Q: The target is large ribosomal subunit protein bL21 from Chloroflexota.

Target sequence: MKYAIIQSGGKQYRCEEGTTIEVDRLPVAAGAAHTFTDVLLVADEGNVKVGTPTVAGAQVTATALEEFKAPKVVAFRYKAKERQRKKRGHRQIYTRLKIEQIAE

Starting minibinder: DEADKAFEQVEKSDFKSNKDLKSAFTAIFFMVGDDKKYFKRLKRIASKALKKMKRKSDRKFAKKFLSIVTKAIEKGKADEKLFEELNKLKNQ

The two are predicted to dock like this:
Amino acid sequence: MKYAIIQSGGKQYRCEEGTTIEVDRLPVAAGAAHTFTDVLLVADEGNVKVGTPTVAGAQVTATALEEFKAPKVVAFRYKAKERQRKKRGHRQIYTRLKIEQIAE
Amino acid sequence: DEADKAFEQVEKSDFKSNKDLKSAFTAIFFMVGDDKKYFKRLKRIASKALKKMKRKSDRKFAKKFLSIVTKAIEKGKADEKLFEELNKLKNQ
Repeated sequence: MKYAIIQSGGKQYRCEEGTTIEVDRLPVAAGAAHTFTDVLLVADEGNVKVGTPTVAGAQVTATALEEFKAPKVVAFRYKAKERQRKKRGHRQIYTRLKIEQIAE
Repeated sequence: DEADKAFEQVEKSDFKSNKDLKSAFTAIFFMVGDDKKYFKRLKRIASKALKKMKRKSDRKFAKKFLSIVTKAIEKGKADEKLFEELNKLKNQ
């Protein structure tokens, strides 16, 4: 099985061809191609390359599917009877991507 | 298997570059984080790296990485909290 570990936005993700991942928001439109070059590790049929710091020449191509917001966290401690406030919504935005190809 | 080969590549490294070490250790942890059979091996390579590191920031990384691996050994797995700790550490 072929997979890669990539770094995006300071976080790491495991990528397999034909699967989807959800990463911290990227500036890519739905339907647009995106290429990850910060590839930390590639594994292919028992052959492994570990990056130093990245695997030179490795790329993971993906297609952006959509952006979405994480479910809200409701702050119930503000349920003071007379001082009802708007829900404090802080929702992280994510980009869903389909992994098309892992090239080394 | 793939994990063994990844460990061999890191174990053969002379750890000259701290950036290479941080990337390699993080990648291996994400590769094997649910398989406790590799945690002791991961602890050994982190301990070896800590002994070789000279710079204060590099030693700080290695010590915190060791702490994360030790917690994974105690829990029998790396949970989401430990992955979050590692992400914070890598970004420093």

A: All structures and effects on binding described here come from computation rather than measurement.

Q: What does K5Y+K19S+M31Q do to the binder?

A: Lys5 is in helix 1, and Lys19 and Met31 are in helix 2. Their contacts are unknown, since the starting design has no reliable placement on the target. Predicted affinity decreases, so the starting design stays. The mutant's placement is also uncertain, leaving no contacts to explain the drop.

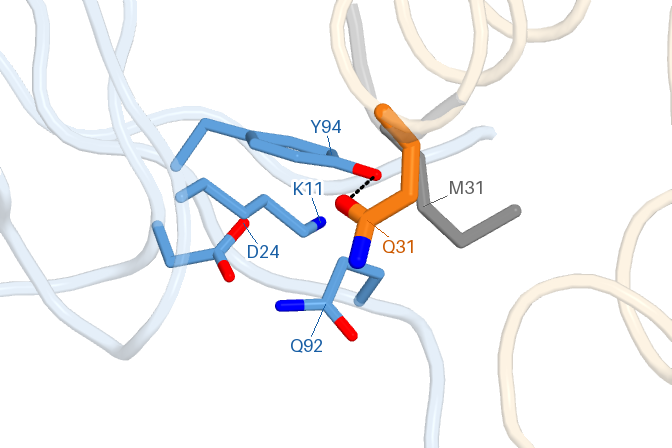
M31Q in an overlay near target Lys11, Asp24, Gln92 and Tyr94, with the old side chain gray, the new one orange and target residues blue. Throughout, dashed lines are the polar contacts of just the one model drawn; the text goes by what most predictions agree on, which may be fewer bonds.

Q: What about S23R, in helix 2?

A: Ser23 likewise has no contacts that can be trusted. This mutant is predicted to bind much more tightly and becomes the best design so far. The binder now has a defined position, with Arg23 against target Gln7. Arginine's long side chain probably reaches a surface that serine cannot.

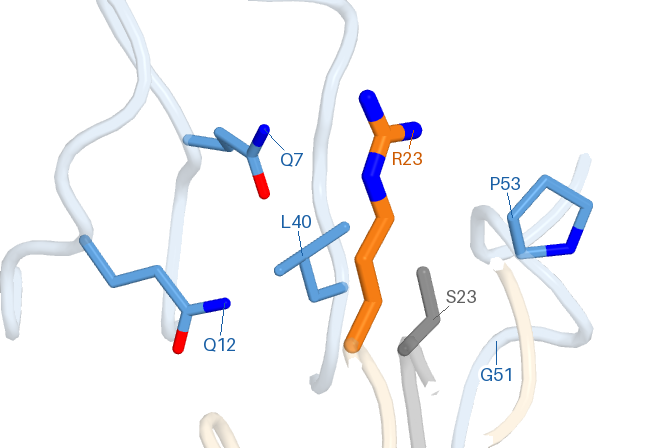
S23R with target Gln7, Gln12, Leu40, Gly51 and Pro53.

Q: How does K5Q+D20A+N87D fare on top of that?

A: Lys5 hydrogen-bonds to the backbone of target Gly46, and Asp20 rests on target Pro53. Asn87, in helix 5, touches target Lys11 and bonds to the backbone of Gln12. Predicted affinity increases, and all three replacements are kept.

Gln5 bonds to the backbone of both Gly46 and Val48, Ala20 lies against Thr52 and Pro53, and Asp87 stays on Lys11. The hydrogen bonds from binder residues 26, 27 and 87 to Gln12 disappear, as does that from Glu2 to Gly46. An amide suits exposed backbone, alanine suits proline's nonpolar ring, and aspartate complements lysine, but their contributions cannot be separated.

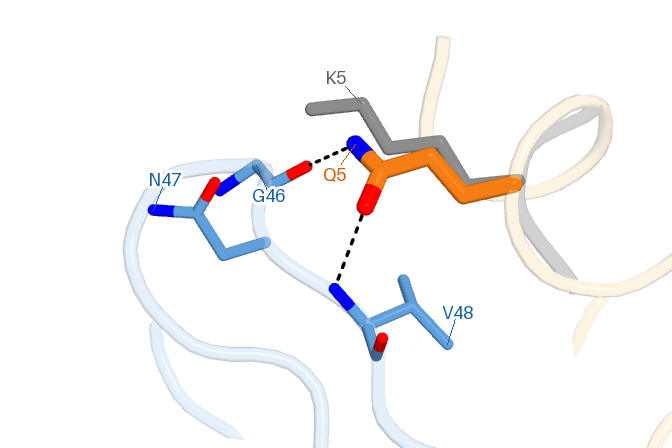
K5Q with target Gly46, Asn47 and Val48.

Q: What happens with K16E+I28V?

A: Lys16, in a binder loop, has no lasting contact with the target, and Ile28 in helix 2 only grazes target Leu41. Predicted affinity is about the same, and neither is kept. Glu16 meets target Thr52 and Pro53, with a backbone-to-backbone hydrogen bond to Thr52, while Val28 still grazes Leu41. The added contacts bring no evident benefit.

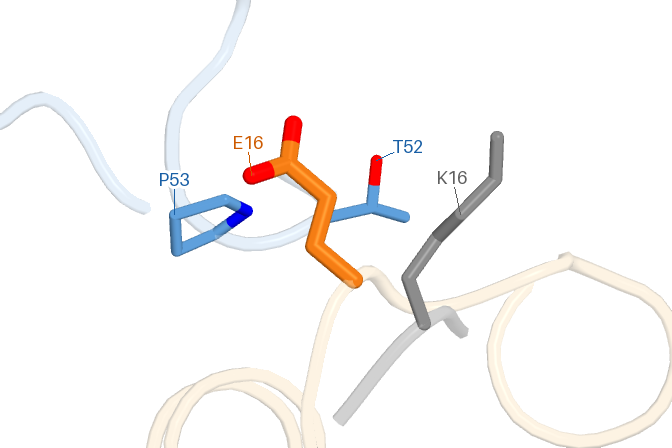
K16E with target Thr52 and Pro53.

Q: And K16E+N18L?

A: Neither Lys16 nor Asn18, in helix 2, touches the target consistently. The pair is predicted to be harmful and is dropped. Glu16 brushes target Thr52 and Pro53, binder Gln9 picks up target Lys49, and Leu18 makes no lasting contact. Since K16E was tolerated in the previous mutant, suspicion falls on N18L, though the contacts offer no explanation.

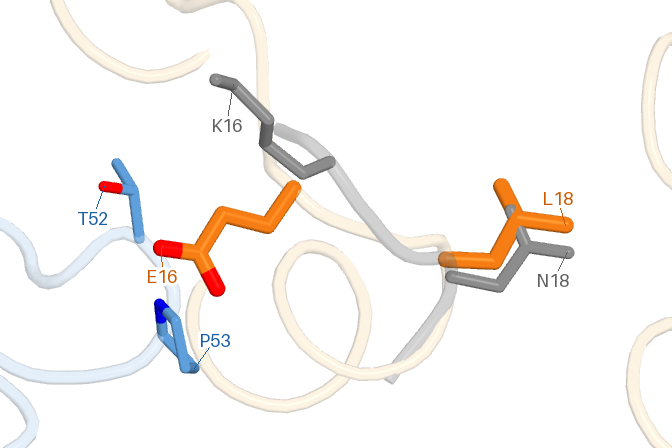
K16E+N18L in an overlay with target Thr52 and Pro53.

Q: What does K90L do in helix 5?

A: Lys90 lies against target Gln12 and hydrogen-bonds to it. Predicted affinity falls sharply, so lysine stays. Leu90 has no stable contact, and although binder Asn91 takes up a bond to Gln12, losses spread: binder Ala27 leaves target Ile5, Met31 leaves target Tyr3, and Asp87 leaves target Lys11. Leucine's side chain cannot hydrogen-bond, and a polar residue here may help seat the binder.

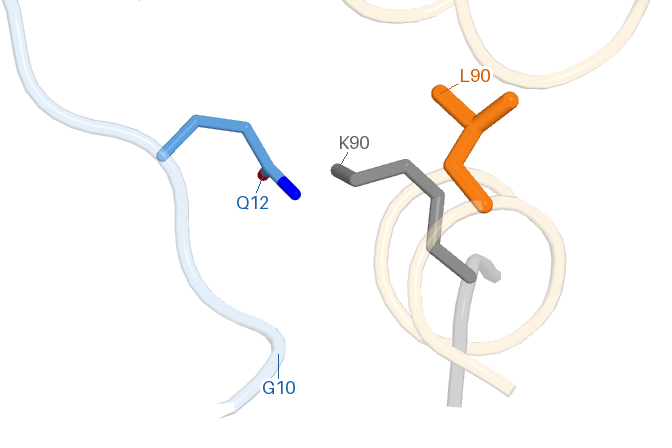
K90L with target Gly10 and Gln12.

Q: What about D1S+S13M, both in loops?

A: Asp1 has no regular partner on the target, and Ser13 just reaches target Thr52. Predicted affinity hardly moves, and the pair is set aside. Ser1 stays free and Met13 settles on target Val50, but binder Phe15 loses Thr52. One contact may simply offset the other.

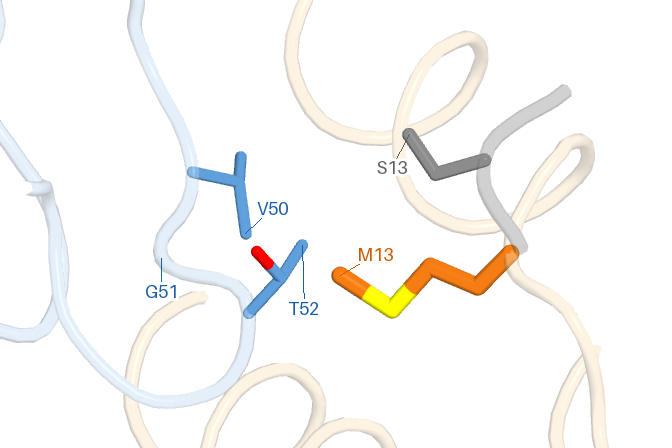
S13M with target Val50, Gly51 and Thr52.

Q: How does A27G+D87E turn out?

A: Ala27 in helix 2 nestles against target Ile5, Leu40 and Leu41, while Asp87 touches target Lys11. The mutant is predicted to bind far more weakly and is discarded. It has no dependable placement. Glycine removes a methyl group from a hydrophobic patch and tends to loosen helices, which is a plausible cause, but the longer Glu87 could also contribute.

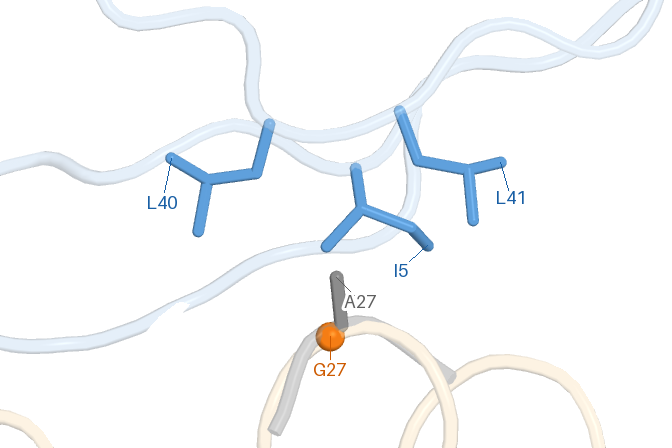
A27G in an overlay with target Ile5, Leu40 and Leu41.

Q: What is the effect of Q5E+I28N?

A: Gln5 bonds to the backbone of target Gly46 and Val48, and Ile28 lightly touches target Leu41. Predicted affinity is much lower, so neither is kept. Again the binder's position becomes uncertain. Unlike glutamine or lysine, glutamate cannot donate a hydrogen bond to a backbone carbonyl, and a polar Asn28 may disturb the binder's own packing. Either could be responsible.

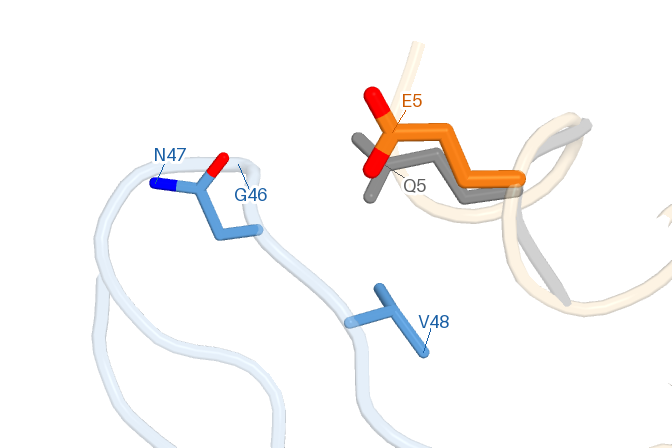
Q5E in an overlay with target Gly46, Asn47 and Val48.

Q: And A20S?

A: Ala20 sits against target Thr52 and Pro53. The replacement is predicted to be harmless but no help, so alanine stays. Ser20 keeps the same partners, suggesting that either small side chain fits.

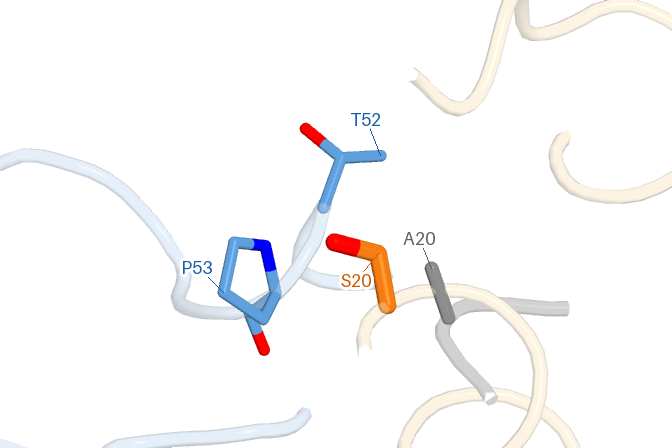
A20S with target Thr52 and Pro53.

Q: What does D1S+S13M+F30I give?

A: Asp1 is free of the target, Ser13 skims target Thr52, and Phe30 in helix 2 presses on target Ile5 and Gln12. Predicted affinity increases greatly, making this the best design so far. Ser1 remains free, Met13 rests on Thr52, and Ile30 keeps Ile5 and Gln12. Because D1S+S13M alone made no difference, the gain points to F30I, at least in their company. A compact, branched side chain may fit these strands better than an aromatic ring.

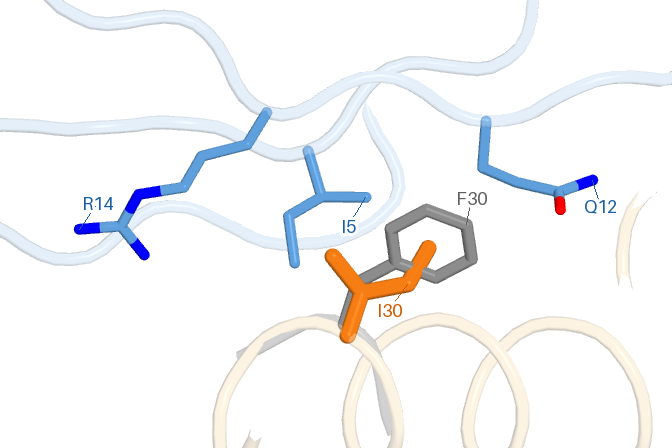
F30I with target Ile5, Gln12 and Arg14.

Q: What about E2R+Q9E, in helix 1?

A: Glu2 hydrogen-bonds to target Tyr3 and lies against it, Gly46 and Val48. Gln9 bonds to the backbone of target Val48 and Val50 and also rests on Val50. The pair is predicted to be very harmful and is left behind. No reliable placement remains. Arg2 reverses a charge and Glu9 removes an amide donor, so either may break helix 1's hydrogen bonding to the target.

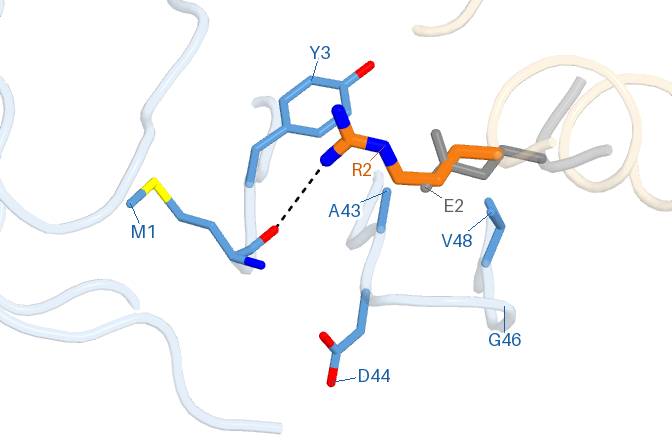
E2R with target Met1, Tyr3, Ala43, Asp44, Gly46 and Val48.

Q: How does F15G+F39L fare?

A: At this stage neither Phe15, in a loop, nor Phe39, in helix 3, keeps contact with the target. Predicted affinity is higher, and both replacements are carried forward. Gly15 and Leu39 have no steady contacts either, so the interface does not explain the gain. An effect on the binder's own shape is possible.

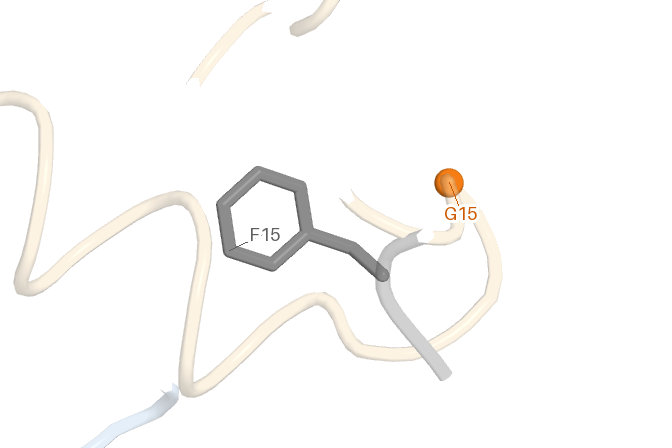
F15G in an overlay, with no target residue near enough to draw.

Q: What happens with T26V+K90E?

A: Thr26 in helix 2 lies on target Gln12, and Lys90 now rests on target Gly10. Predicted affinity is essentially unchanged, and neither is adopted. Val26 keeps Gln12, while Glu90 keeps Gly10 and hydrogen-bonds to target Gln7. Set beside K90L, this suggests that polarity matters more at position 90 than positive charge, although the surrounding design differs.

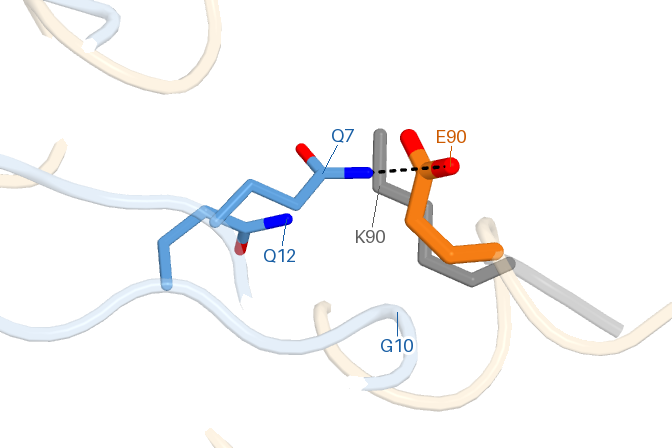
K90E with target Gln7, Gly10 and Gln12.

Q: And I28V alone?

A: Ile28 no longer has a consistent target contact. The replacement is predicted to be neutral and is not kept. Val28 also stays clear, while binder Glu2 gains a bond to the backbone of target Gly46 and Met31 loses target Leu41. Either branched hydrophobic residue seems to serve.

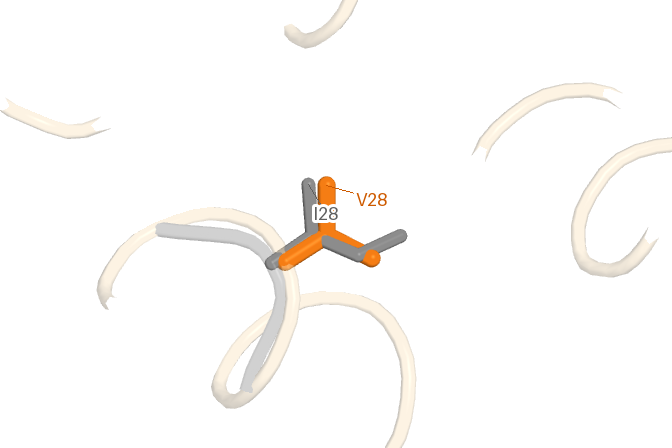
I28V, with no target residue near enough to draw.

Q: What about K16E alone?

A: Lys16 still has no stable partner on the target. Predicted affinity stays level, so lysine remains. Glu16 reaches target Thr52 as binder Lys90 leaves target Gly10, apparently an even trade.

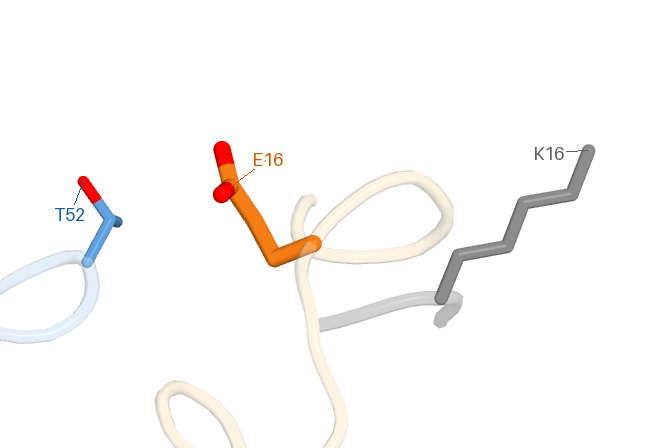
K16E in an overlay with target Thr52.

Q: What does T26V do by itself?

A: Thr26 rests against target Gln12. The mutant is predicted to bind about as tightly, and threonine stays. The similarly shaped Val26 makes the same contact, so the hydroxyl appears dispensable.

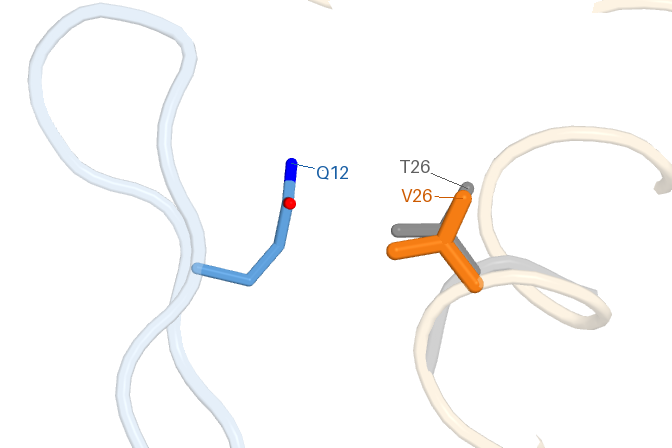
T26V with target Gln12.

Q: How does K16E+I28V do on the best design so far?

A: Neither Lys16 nor Ile28 holds a contact with the target. Predicted affinity shows no real change, and the pair is not adopted. The binder shifts, with Glu16 on target Thr52 and Val28 still clear. Binder Glu2 bonds to the backbone of target Gly46, while Met31 loses target Leu41 and Lys90 loses target Gly10. These changes seem to balance.

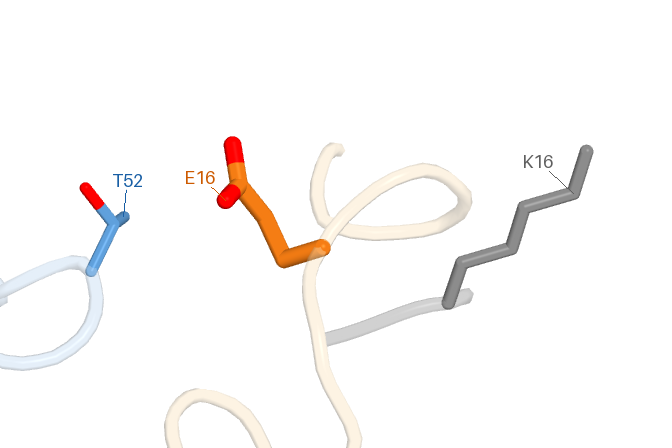
K16E in an overlay with target Thr52.

Q: Which design is best overall?

A: It is the one reached with F15G+F39L, carrying D1S+K5Q+S13M+F15G+D20A+S23R+F30I+F39L+N87D. It is predicted to bind far more tightly than the start, with a confidently modelled interface.

Final sequence: SEADQAFEQVEKMDGKSNKALKRAFTAIFIMVGDDKKYLKRLKRIASKALKKMKRKSDRKFAKKFLSIVTKAIEKGKADEKLFEELDKLKNQ

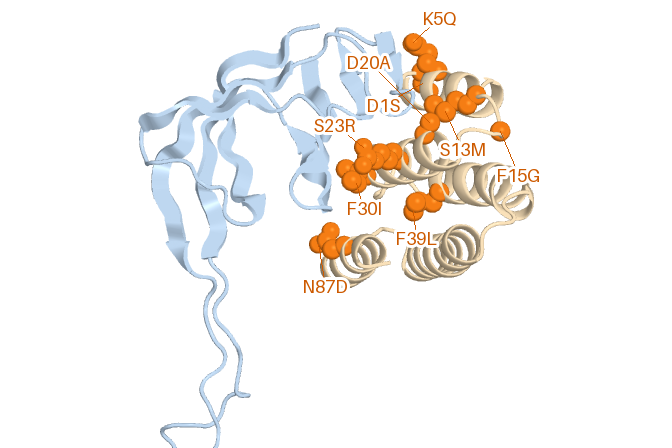
The final complex, with the target pale blue, the binder pale orange and side chains that differ from the start as orange spheres.

Q: What does this target want from a binder?

A: The predictions favor hydrophobic packing from helix 2, flanked by polar contacts. Small Ala27, branched Ile30 and Met31 together cover target Tyr3, Ile5, Gln12 and Leu41. The long Arg23 ends up against target Leu40, and S23R and F30I are the replacements most clearly tied to large predicted gains. Binder position 20 accepts alanine or serine beside target Thr52 and Pro53, and position 26 accepts threonine or valine beside Gln12. Binder Met13 and Lys19 add packing across target Val50, Thr52 and Pro53.

In helix 1, the predictions favor hydrogen-bonding side chains: Glu2 for target Tyr3, and Gln5 and Gln9 for the backbone of target Gly46, Val48 and Val50. In helix 5, they favor Asp87 beside target Lys11 and a long polar residue at position 90.

They argue most directly against leucine at 90, and against returning to serine at 23 or phenylalanine at 30. Glycine at 27, glutamate at 5, 9 or 87, arginine at 2, asparagine at 28 and leucine at 18 also call for caution, though each appears only in a pair predicted to be harmful.